The target is a leucine-rich repeat-containing N-terminal plant-type domain-containing protein from Sphenostylis stenocarpa.

Target sequence: MSRLPTLSLLLLLLQCPLSSLSNSQGDALYAFSRRLSDPNNVLEGWDPTLVDPCTWFHVTCDSNHNVFRLDLGNHNFTGTLGPELGQLPYLQYLELYGNKFSGKIPQELGNLINLIGMDLSNNQLEGSIPNSFGKLKSLKFLWLNNNELTGSIPREITLLKNLVVFFENNKFSGPEGKGLVP

Starting minibinder: MTPQEKFREKHAPGGQLSPEKEELAKEVVRQMKATKKKYADDPDNPEGVKAMQELLAKTKEIKKN

The predicted pose of the binder on its target:
Amino acid sequence: MSRLPTLSLLLLLLQCPLSSLSNSQGDALYAFSRRLSDPNNVLEGWDPTLVDPCTWFHVTCDSNHNVFRLDLGNHNFTGTLGPELGQLPYLQYLELYGNKFSGKIPQELGNLINLIGMDLSNNQLEGSIPNSFGKLKSLKFLWLNNNELTGSIPREITLLKNLVVFFENNKFSGPEGKGLVP
Amino acid sequence: MTPQEKFREKHAPGGQLSPEKEELAKEVVRQMKATKKKYADDPDNPEGVKAMQELLAKTKEIKKN
């Protein structure tokens, strides 16, 4: 049974206990990863008990250790997008394009109020675009093209003045289904 | 270059790993897991701590470019 080591562990503890901020961002990312089939072991290093999430590949943090970017494009992931991604309040870029994600886009992605770019293109996403996306006041680009989305673009989103939405090759009804909405 | 690639390059350069860096990343993760396993009974071992710190530095370099 080891005791508290002398100087070296004490120095690590003085550097590590940046408060017991259990990294809720790492927990959210890990929960998200557990929803996925990851055939290429892309997320194998995502282990909150091994290393801090800001060191994980495909995760980028700012200087305050906030996760501000996820880069998971083109990895053949299957599974669903869970609400856990909505627990990353500083996220600015969410890149999930070119996978086999299925199911509905969760309403909780509307909690990502600092998002600038969200790319969900080229997946198997279904259901309607969440009206909660109207809360994404910083969003400039939303890629939804090449999915199985239905319905129409919510009015709440059309009121976002600086947003460009790509929605071709889906199952939208009305003008959006023909790619005619400006 | 697609509009998405242009957007990522302009606003989040270096976020996507090249195929070569993807393979390097997998090797670093394998070594991290092996290091954790090797020192599981003595996690404060200075050689294990040093090995893990070197692997974290490699991670930082891979993520930079």

All structures and binding outcomes here are computed predictions, and none comes from a laboratory measurement.

The first variant, Gln4Asn/Glu22Ser/Lys33His/Asp44Asn, scores below the starting design, which stays as the parent sequence. In the binder's first helix, Asn4 keeps contact with target Trp143 and adds Phe166 and a hydrogen bond to Asn145. In the second helix, however, Ser22 loses the hydrogen bond to target His75, and His33 gives up the salt bridge to target Glu44. Binder loop position 44 has no steady contact either way. The lost polar interactions may outweigh the gains, though no single replacement can be blamed.

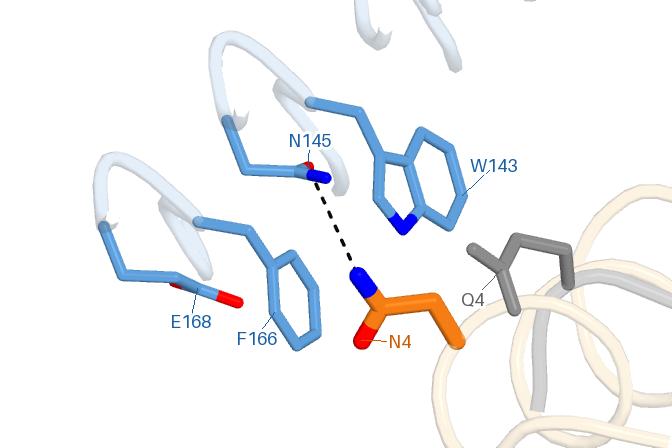
Gln4Asn near target Trp143, Asn145 and Phe166, with the old side chain in gray, the new one in orange and target residues in blue. These views use one predicted model apiece and draw its polar contacts as dashes; the description keeps to bonds found in a majority of the models.

Lys36Asp comes out far behind in the prediction. The lysine, on the second helix, hydrogen-bonds to target Thr49 and lies against Leu50, whereas the variant has no reliable placement on the target. Aspartate is probably too short to do either job, and it brings a negative charge near the target's Asp47.

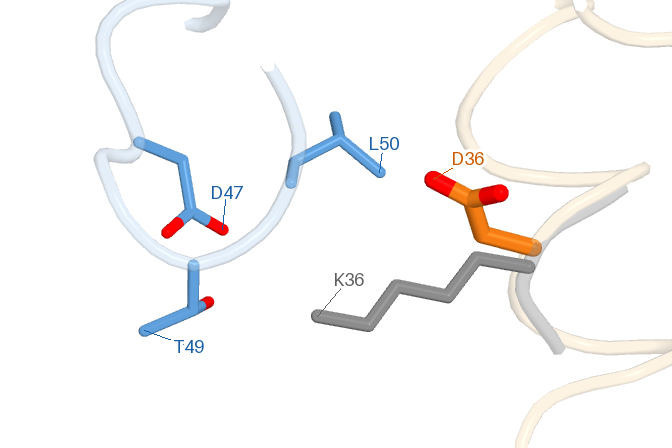
Lys36Asp, overlaid on the parent's pose, with target Asp47, Thr49 and Leu50.

Lys63Val also scores far below the parent sequence. From the third helix, Lys63 hydrogen-bonds to the target backbone at Cys54, Trp56 and Val59 while resting against Phe57. A lysine's amino group is well suited to a cluster of backbone carbonyls. Valine has neither the reach nor a side-chain donor, which may be why the predicted pose becomes uncertain.

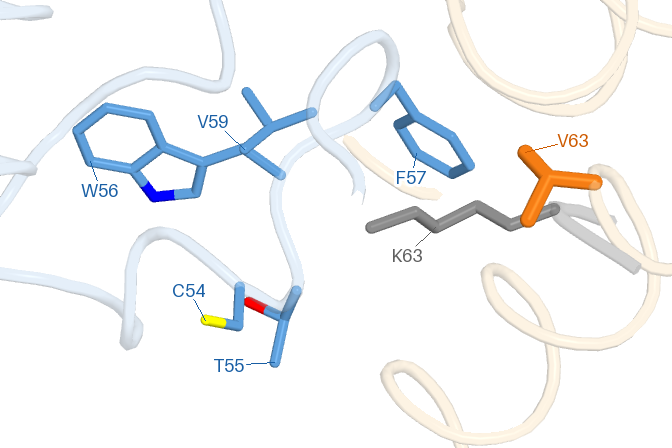
Lys63Val, overlaid on the parent's pose, with target Cys54, Trp56, Phe57 and Val59.

With Gln16Met, the prediction is about level, and the parent sequence is retained. This loop glutamine hydrogen-bonds to target Tyr97 and the backbone of Gly73. Methionine only grazes that patch, while binder Met32 picks up a contact with target Leu50. Either the hydrogen bonds contribute little or the new contact makes up for them.

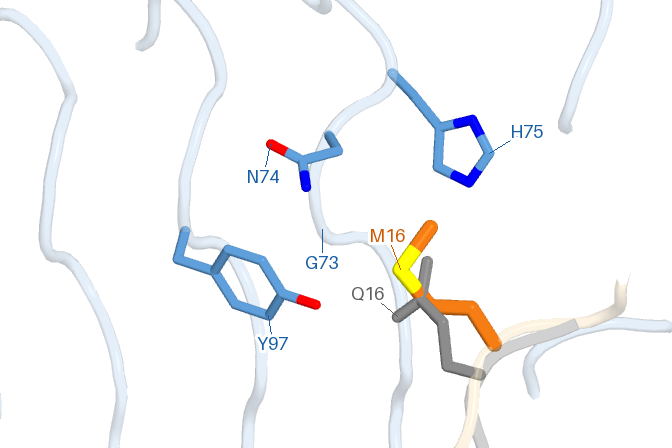
Gln16Met beside target Gly73, Asn74, His75 and Tyr97.

Ala12Lys/Leu17Gln/Glu22Gln/Val28Leu falls far behind, with no dependable pose. In the parent, Ala12 on the first helix brushes target Arg69, the loop's Leu17 leans on target His58, Glu22 bonds to target His75, and Val28 on the second helix has no steady partner. A lysine beside an arginine could be costly, as could a polar residue in place of Leu17, but their effects cannot be separated.

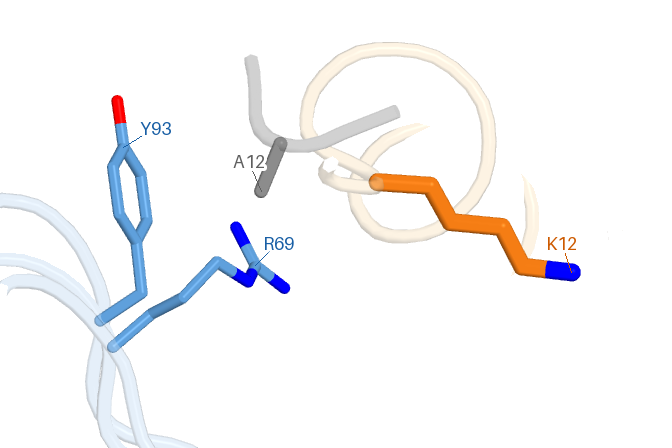
Ala12Lys with target Arg69 and Tyr93.

Met1Leu/His11Asn/Gly15Lys/Lys37Ala comes out ahead and becomes the new parent sequence. Positions 1 and 37 make no steady target contact before or after. In the first helix, Gly15 only skimmed target Arg69 and Asp71, whereas Lys15 lies along Arg69 and hydrogen-bonds to Asp71 through its own backbone. Position 11 trades target Tyr93 for Phe141.

The pose shifts as well. Binder Gln4 gains target Phe166 and Glu168, binder Phe7 leaves Tyr93 and reaches Val164, and binder Arg8 loses its salt bridge to Glu95. A better seating of the first helix may explain the gain, but the credit belongs to the set as a whole.

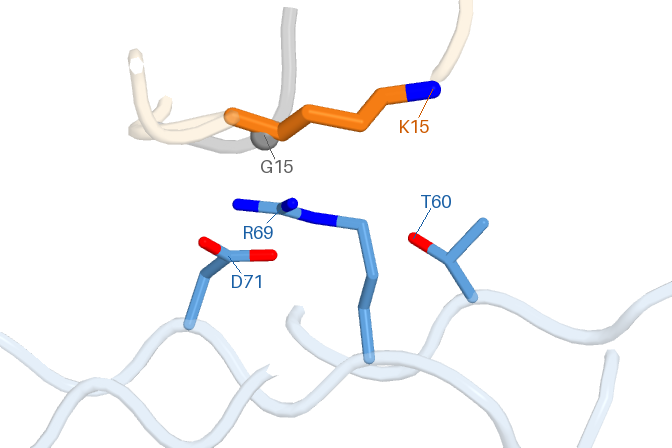
Gly15Lys with target Thr60, Arg69 and Asp71.

Ala25Gly scores below this new parent. The alanine's methyl group, on the second helix, sits against target Phe57, a ring that glycine hardly reaches. The hydrogen bond from binder Glu22 to target His75 disappears too. Removing the methyl probably leaves a small gap, and glycine tends to loosen a helix.

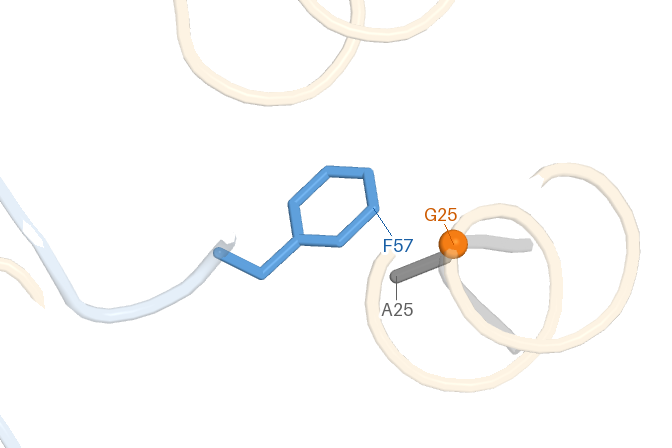
Ala25Gly next to target Phe57.

Lys36Arg preserves the positive charge and comes out behind in the prediction. Arginine forms a salt bridge with target Asp47 but abandons the lysine's hydrogen bonds to Thr49 and its contact with Leu50. Binder Met32 also loses Leu50. Taken with the aspartate result, this suggests that the site rewards lysine's particular fit, beyond its charge.

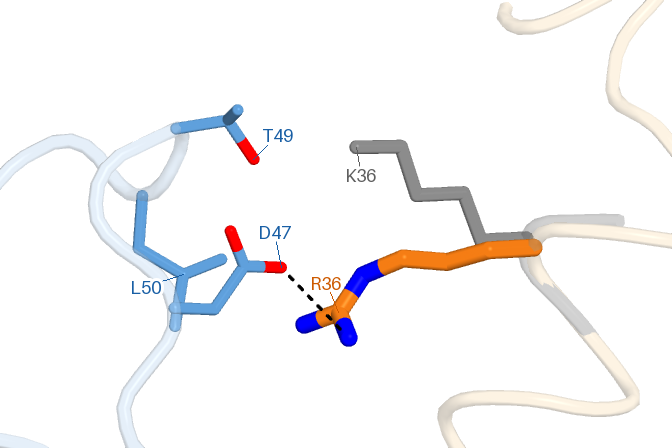
Lys36Arg among target Asp47, Thr49 and Leu50.

For Val29Arg, the prediction lands far below the parent sequence. Valine, midway along the second helix, nestles against target Glu44, Gly45 and Phe57. Arginine still touches Glu44 and Phe57, adds Val42 and bonds to the Asn41 backbone, but the binder shifts. Although binder Lys36 gains a salt bridge to target Glu44, binder Glu22, Lys26 and Met32 lose their respective partners His75, Asn40 and Leu50. The long side chain appears to fit only at its neighbors' expense.

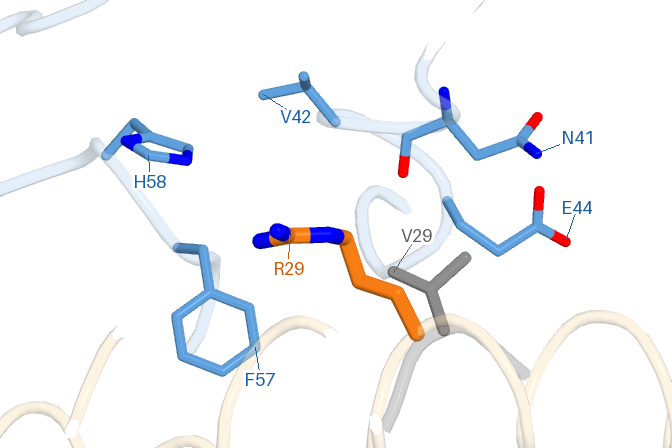
Val29Arg, with the old binder overlaid on the new pose, near target Asn41, Val42, Glu44 and Phe57.

Glu22Arg scores below the parent. Glutamate hydrogen-bonds to target His75, while arginine makes only glancing contact. A carboxylate can accept a hydrogen bond from histidine, so swapping it for a positively charged donor plausibly spoils the match.

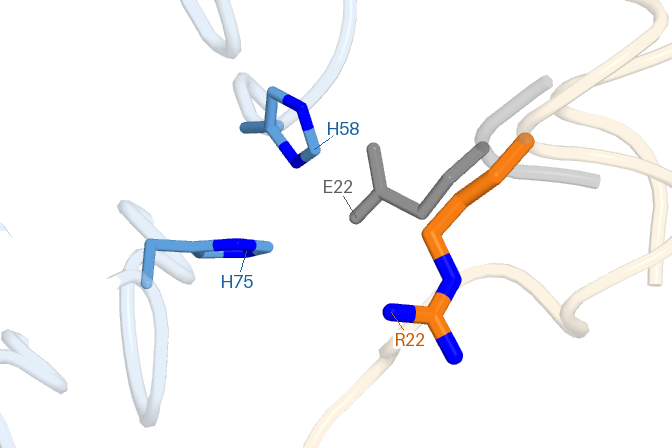
Glu22Arg beside target His58 and His75.

Arg8Ala/Ala25Ser/Leu56Lys/Lys63Asp comes out far behind and cannot be placed with confidence. The replacements touch every helix. They remove Arg8's salt bridge to target Asp119, put a hydroxyl by target Phe57, add a charge where Leu56 meets target Thr55, and point a carboxylate toward the backbone carbonyls that Lys63 bonded. Any of these could contribute.

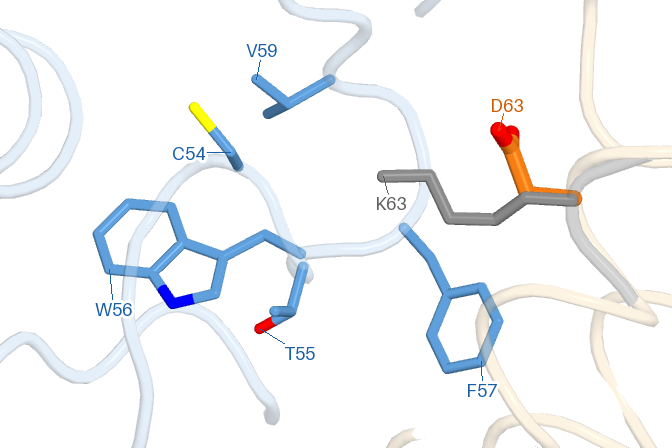
Lys63Asp, overlaid on the parent's pose, with target Cys54, Trp56, Phe57 and Val59.

The prediction puts Gln4Tyr/Lys15Ser/Gln16Glu/Ala57Glu far below the parent sequence. Tyr4 keeps the glutamine's partners, target Phe166 and Glu168, and spreads onto Trp143 and Asn145. Ser15 bonds to target Asp71 but lets go of Arg69, and Glu16 holds target Tyr97 but leaves Gly73. Binder position 57, in the third helix, has no steady contact either way. The pose shifts, costing binder Phe7, Ala12 and Glu22 their contacts with target Val164, Phe141 and His75. A broader footprint at one position evidently does not guarantee a better design.

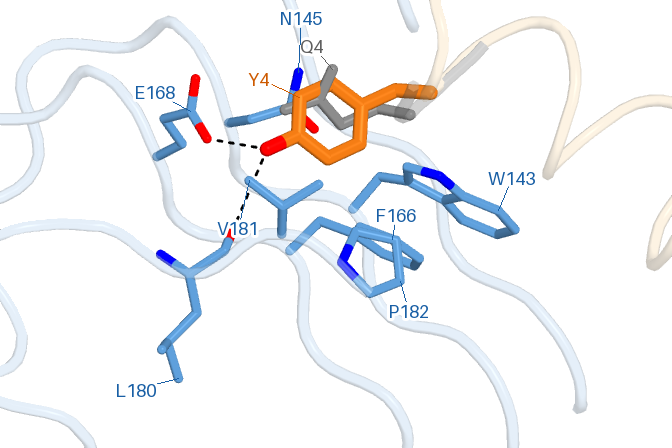
Gln4Tyr with target Trp143, Asn145, Phe166 and Glu168.

Ala25Val scores far below the parent, leaving the pose uncertain. Valine probably crowds target Phe57 where alanine's methyl fitted, and its branched shape is less comfortable in a helix. Since glycine also fell behind, the size window here looks narrow.

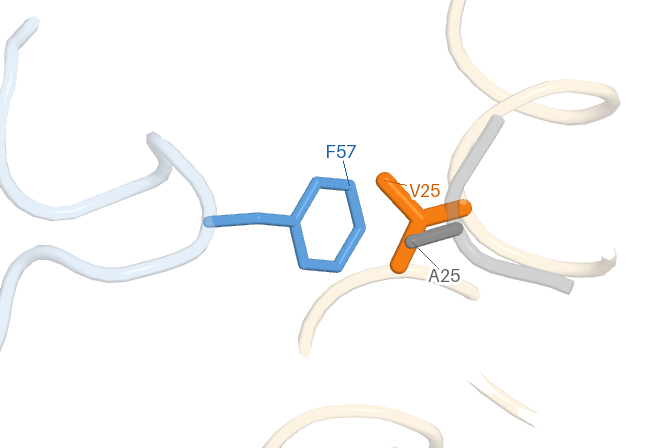
Ala25Val next to target Phe57.

Phe7Ser/Ala12Ile/Lys15Leu/Lys36Arg is far behind in the prediction, again without a trustworthy pose. Binder Phe7 had occupied a hydrophobic patch of target Phe141, Trp143, Val164, Phe166 and Pro182, which serine is too small and polar to cover. The variant also adds bulk where Ala12 met target Phe141, replaces the lysine lying along target Arg69, and includes Lys36Arg, already unfavorable alone. Losing the ring is a plausible cause, though it is not isolated.

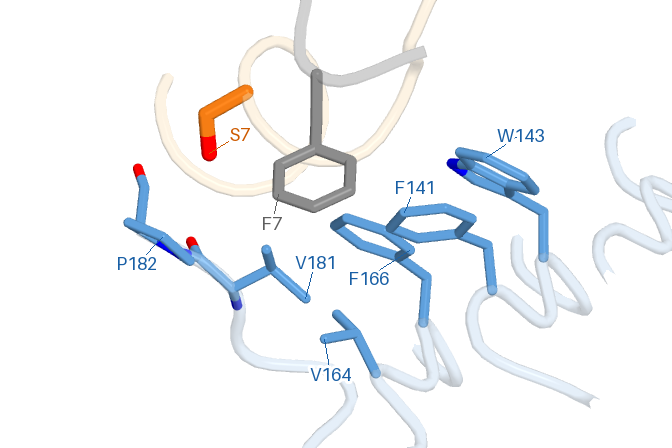
Phe7Ser, overlaid on the parent's pose, with target Phe141, Trp143, Val164 and Phe166.

Leu56Asn scores below the parent sequence. The third-helix leucine rests on target Thr55, which the smaller, polar asparagine scarcely reaches. Binder Leu17 loses target Phe57, and binder Met32 and Lys36 lose target Leu50, although Lys36 gains a salt bridge to Asp47. The leucine may help seat the whole helical bundle.

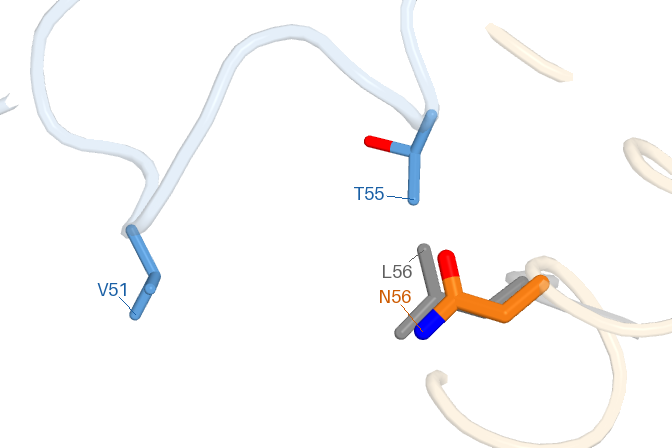
Leu56Asn near target Val51 and Thr55.

Pro13Tyr comes out ahead and is carried forward as the parent sequence. Proline, late in the first helix, made only faint contact with target Arg69, while tyrosine settles against target Tyr97. The pose shifts: binder Phe7 exchanges target Val164 and Phe166 for Tyr93 and Ile116, and binder Gln4 gains Phe141 while losing its bond to Glu168. The new aromatic contact probably helps, and removing proline may also give the backbone room to adjust.

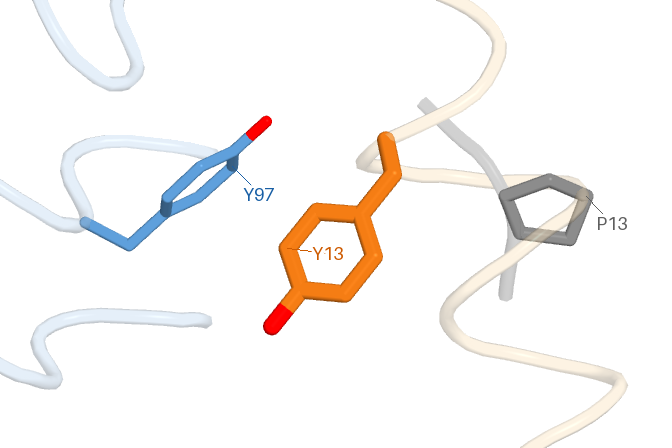
Pro13Tyr, with the old binder overlaid on the new pose, beside target Tyr97.

Arg8Ala, now on its own, scores far below the updated parent. The first-helix arginine forms a salt bridge with target Asp119, hydrogen-bonds to Ser121 and lies against Trp143. Alanine keeps none of this. Binder Phe7 also loses target Ile116, and binder Asn11 loses Arg69 and Tyr93, suggesting that the arginine anchors its whole helix.

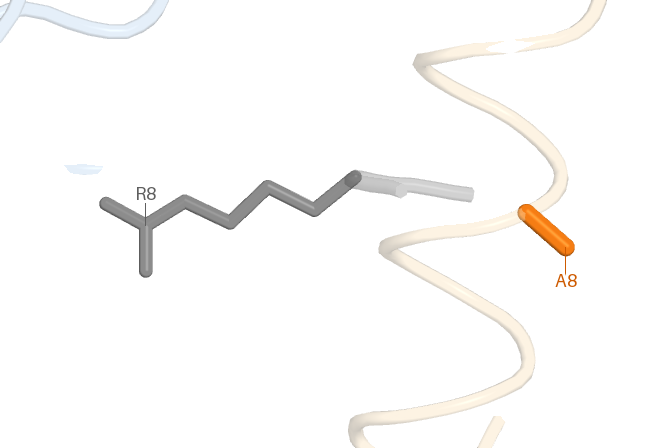
Arg8Ala, with the old binder overlaid on the new pose and no target residue close enough to be drawn.

Phe7Leu/Lys33Val/Asp42Met/Thr59Ile ends up far behind, with no convincing placement. Leucine replaces the ring that met target Tyr93, Ile116, Phe141 and Trp143, and valine cannot reproduce Lys33's salt bridge and backbone hydrogen bond to target Glu44. Isoleucine enlarges third-helix position 59 beside target Phe57, while loop residue Asp42 had no steady partner. Several contacts are disturbed at once, so the cause remains open.

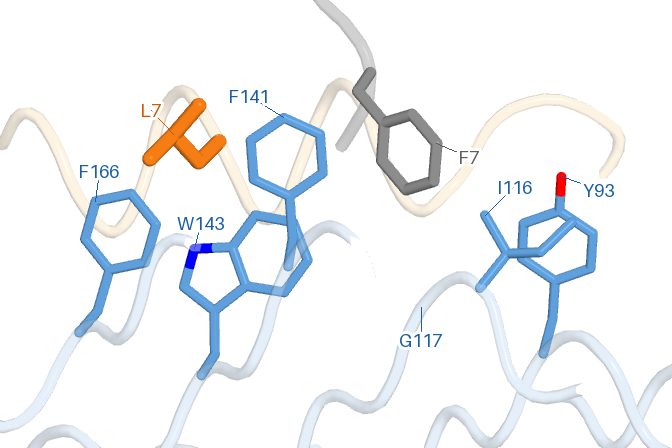
Phe7Leu, overlaid on the parent's pose, with target Tyr93, Ile116, Phe141 and Trp143.

The best design overall carries Met1Leu/His11Asn/Pro13Tyr/Gly15Lys/Lys37Ala. It scores far above the starting design, and its interface is predicted with confidence.

Final sequence: LTPQEKFREKNAYGKQLSPEKEELAKEVVRQMKATKAKYADDPDNPEGVKAMQELLAKTKEIKKN

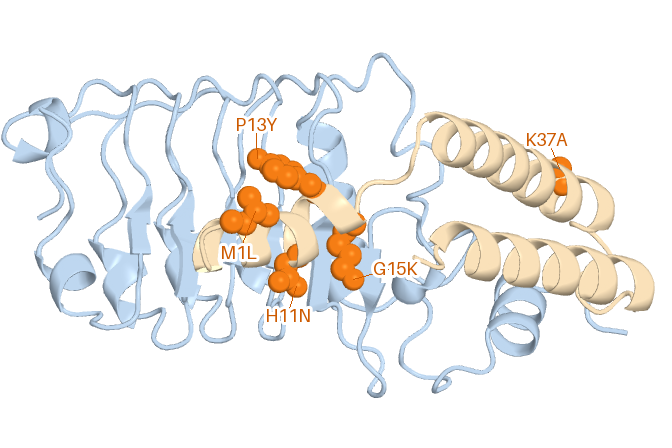
The final complex, with the target in pale blue, the binder in pale orange and side chains that differ from the start as orange spheres.

Against this target, the predictions favor a first helix that combines aromatic contact with a charged anchor. Binder Arg8 pairs with target Asp119, and binder Tyr13 meets target Tyr97, each supported by a single replacement. Binder Phe7 covers the patch around target Phe141 and Trp143, and binder Lys15 lies along target Arg69, though both were only varied in combination. The nearby binder loop tolerates methionine in place of Gln16.

Around target Phe57, the predictions favor a close fit: alanine at binder position 25 and a compact hydrophobic residue such as valine at 29, with Leu17, Thr59 and Ile62 also touching the ring. Binder position 56 does better with leucine than with a polar residue against target Thr55. The preferred polar contacts are specific: binder Glu22 with target His58 and His75, binder Lys36 with target Thr49, and binder Lys63 with the target backbone at Cys54, Trp56 and Val59. Binder Lys33 adds a salt bridge to target Glu44, though it was never tested alone.

The predictions argue against crowding target Phe57, shortening binder Arg8 or Lys63, and reversing the charge at binder position 22 or 36. Even a new salt bridge can be a poor trade when it displaces contacts that already fit.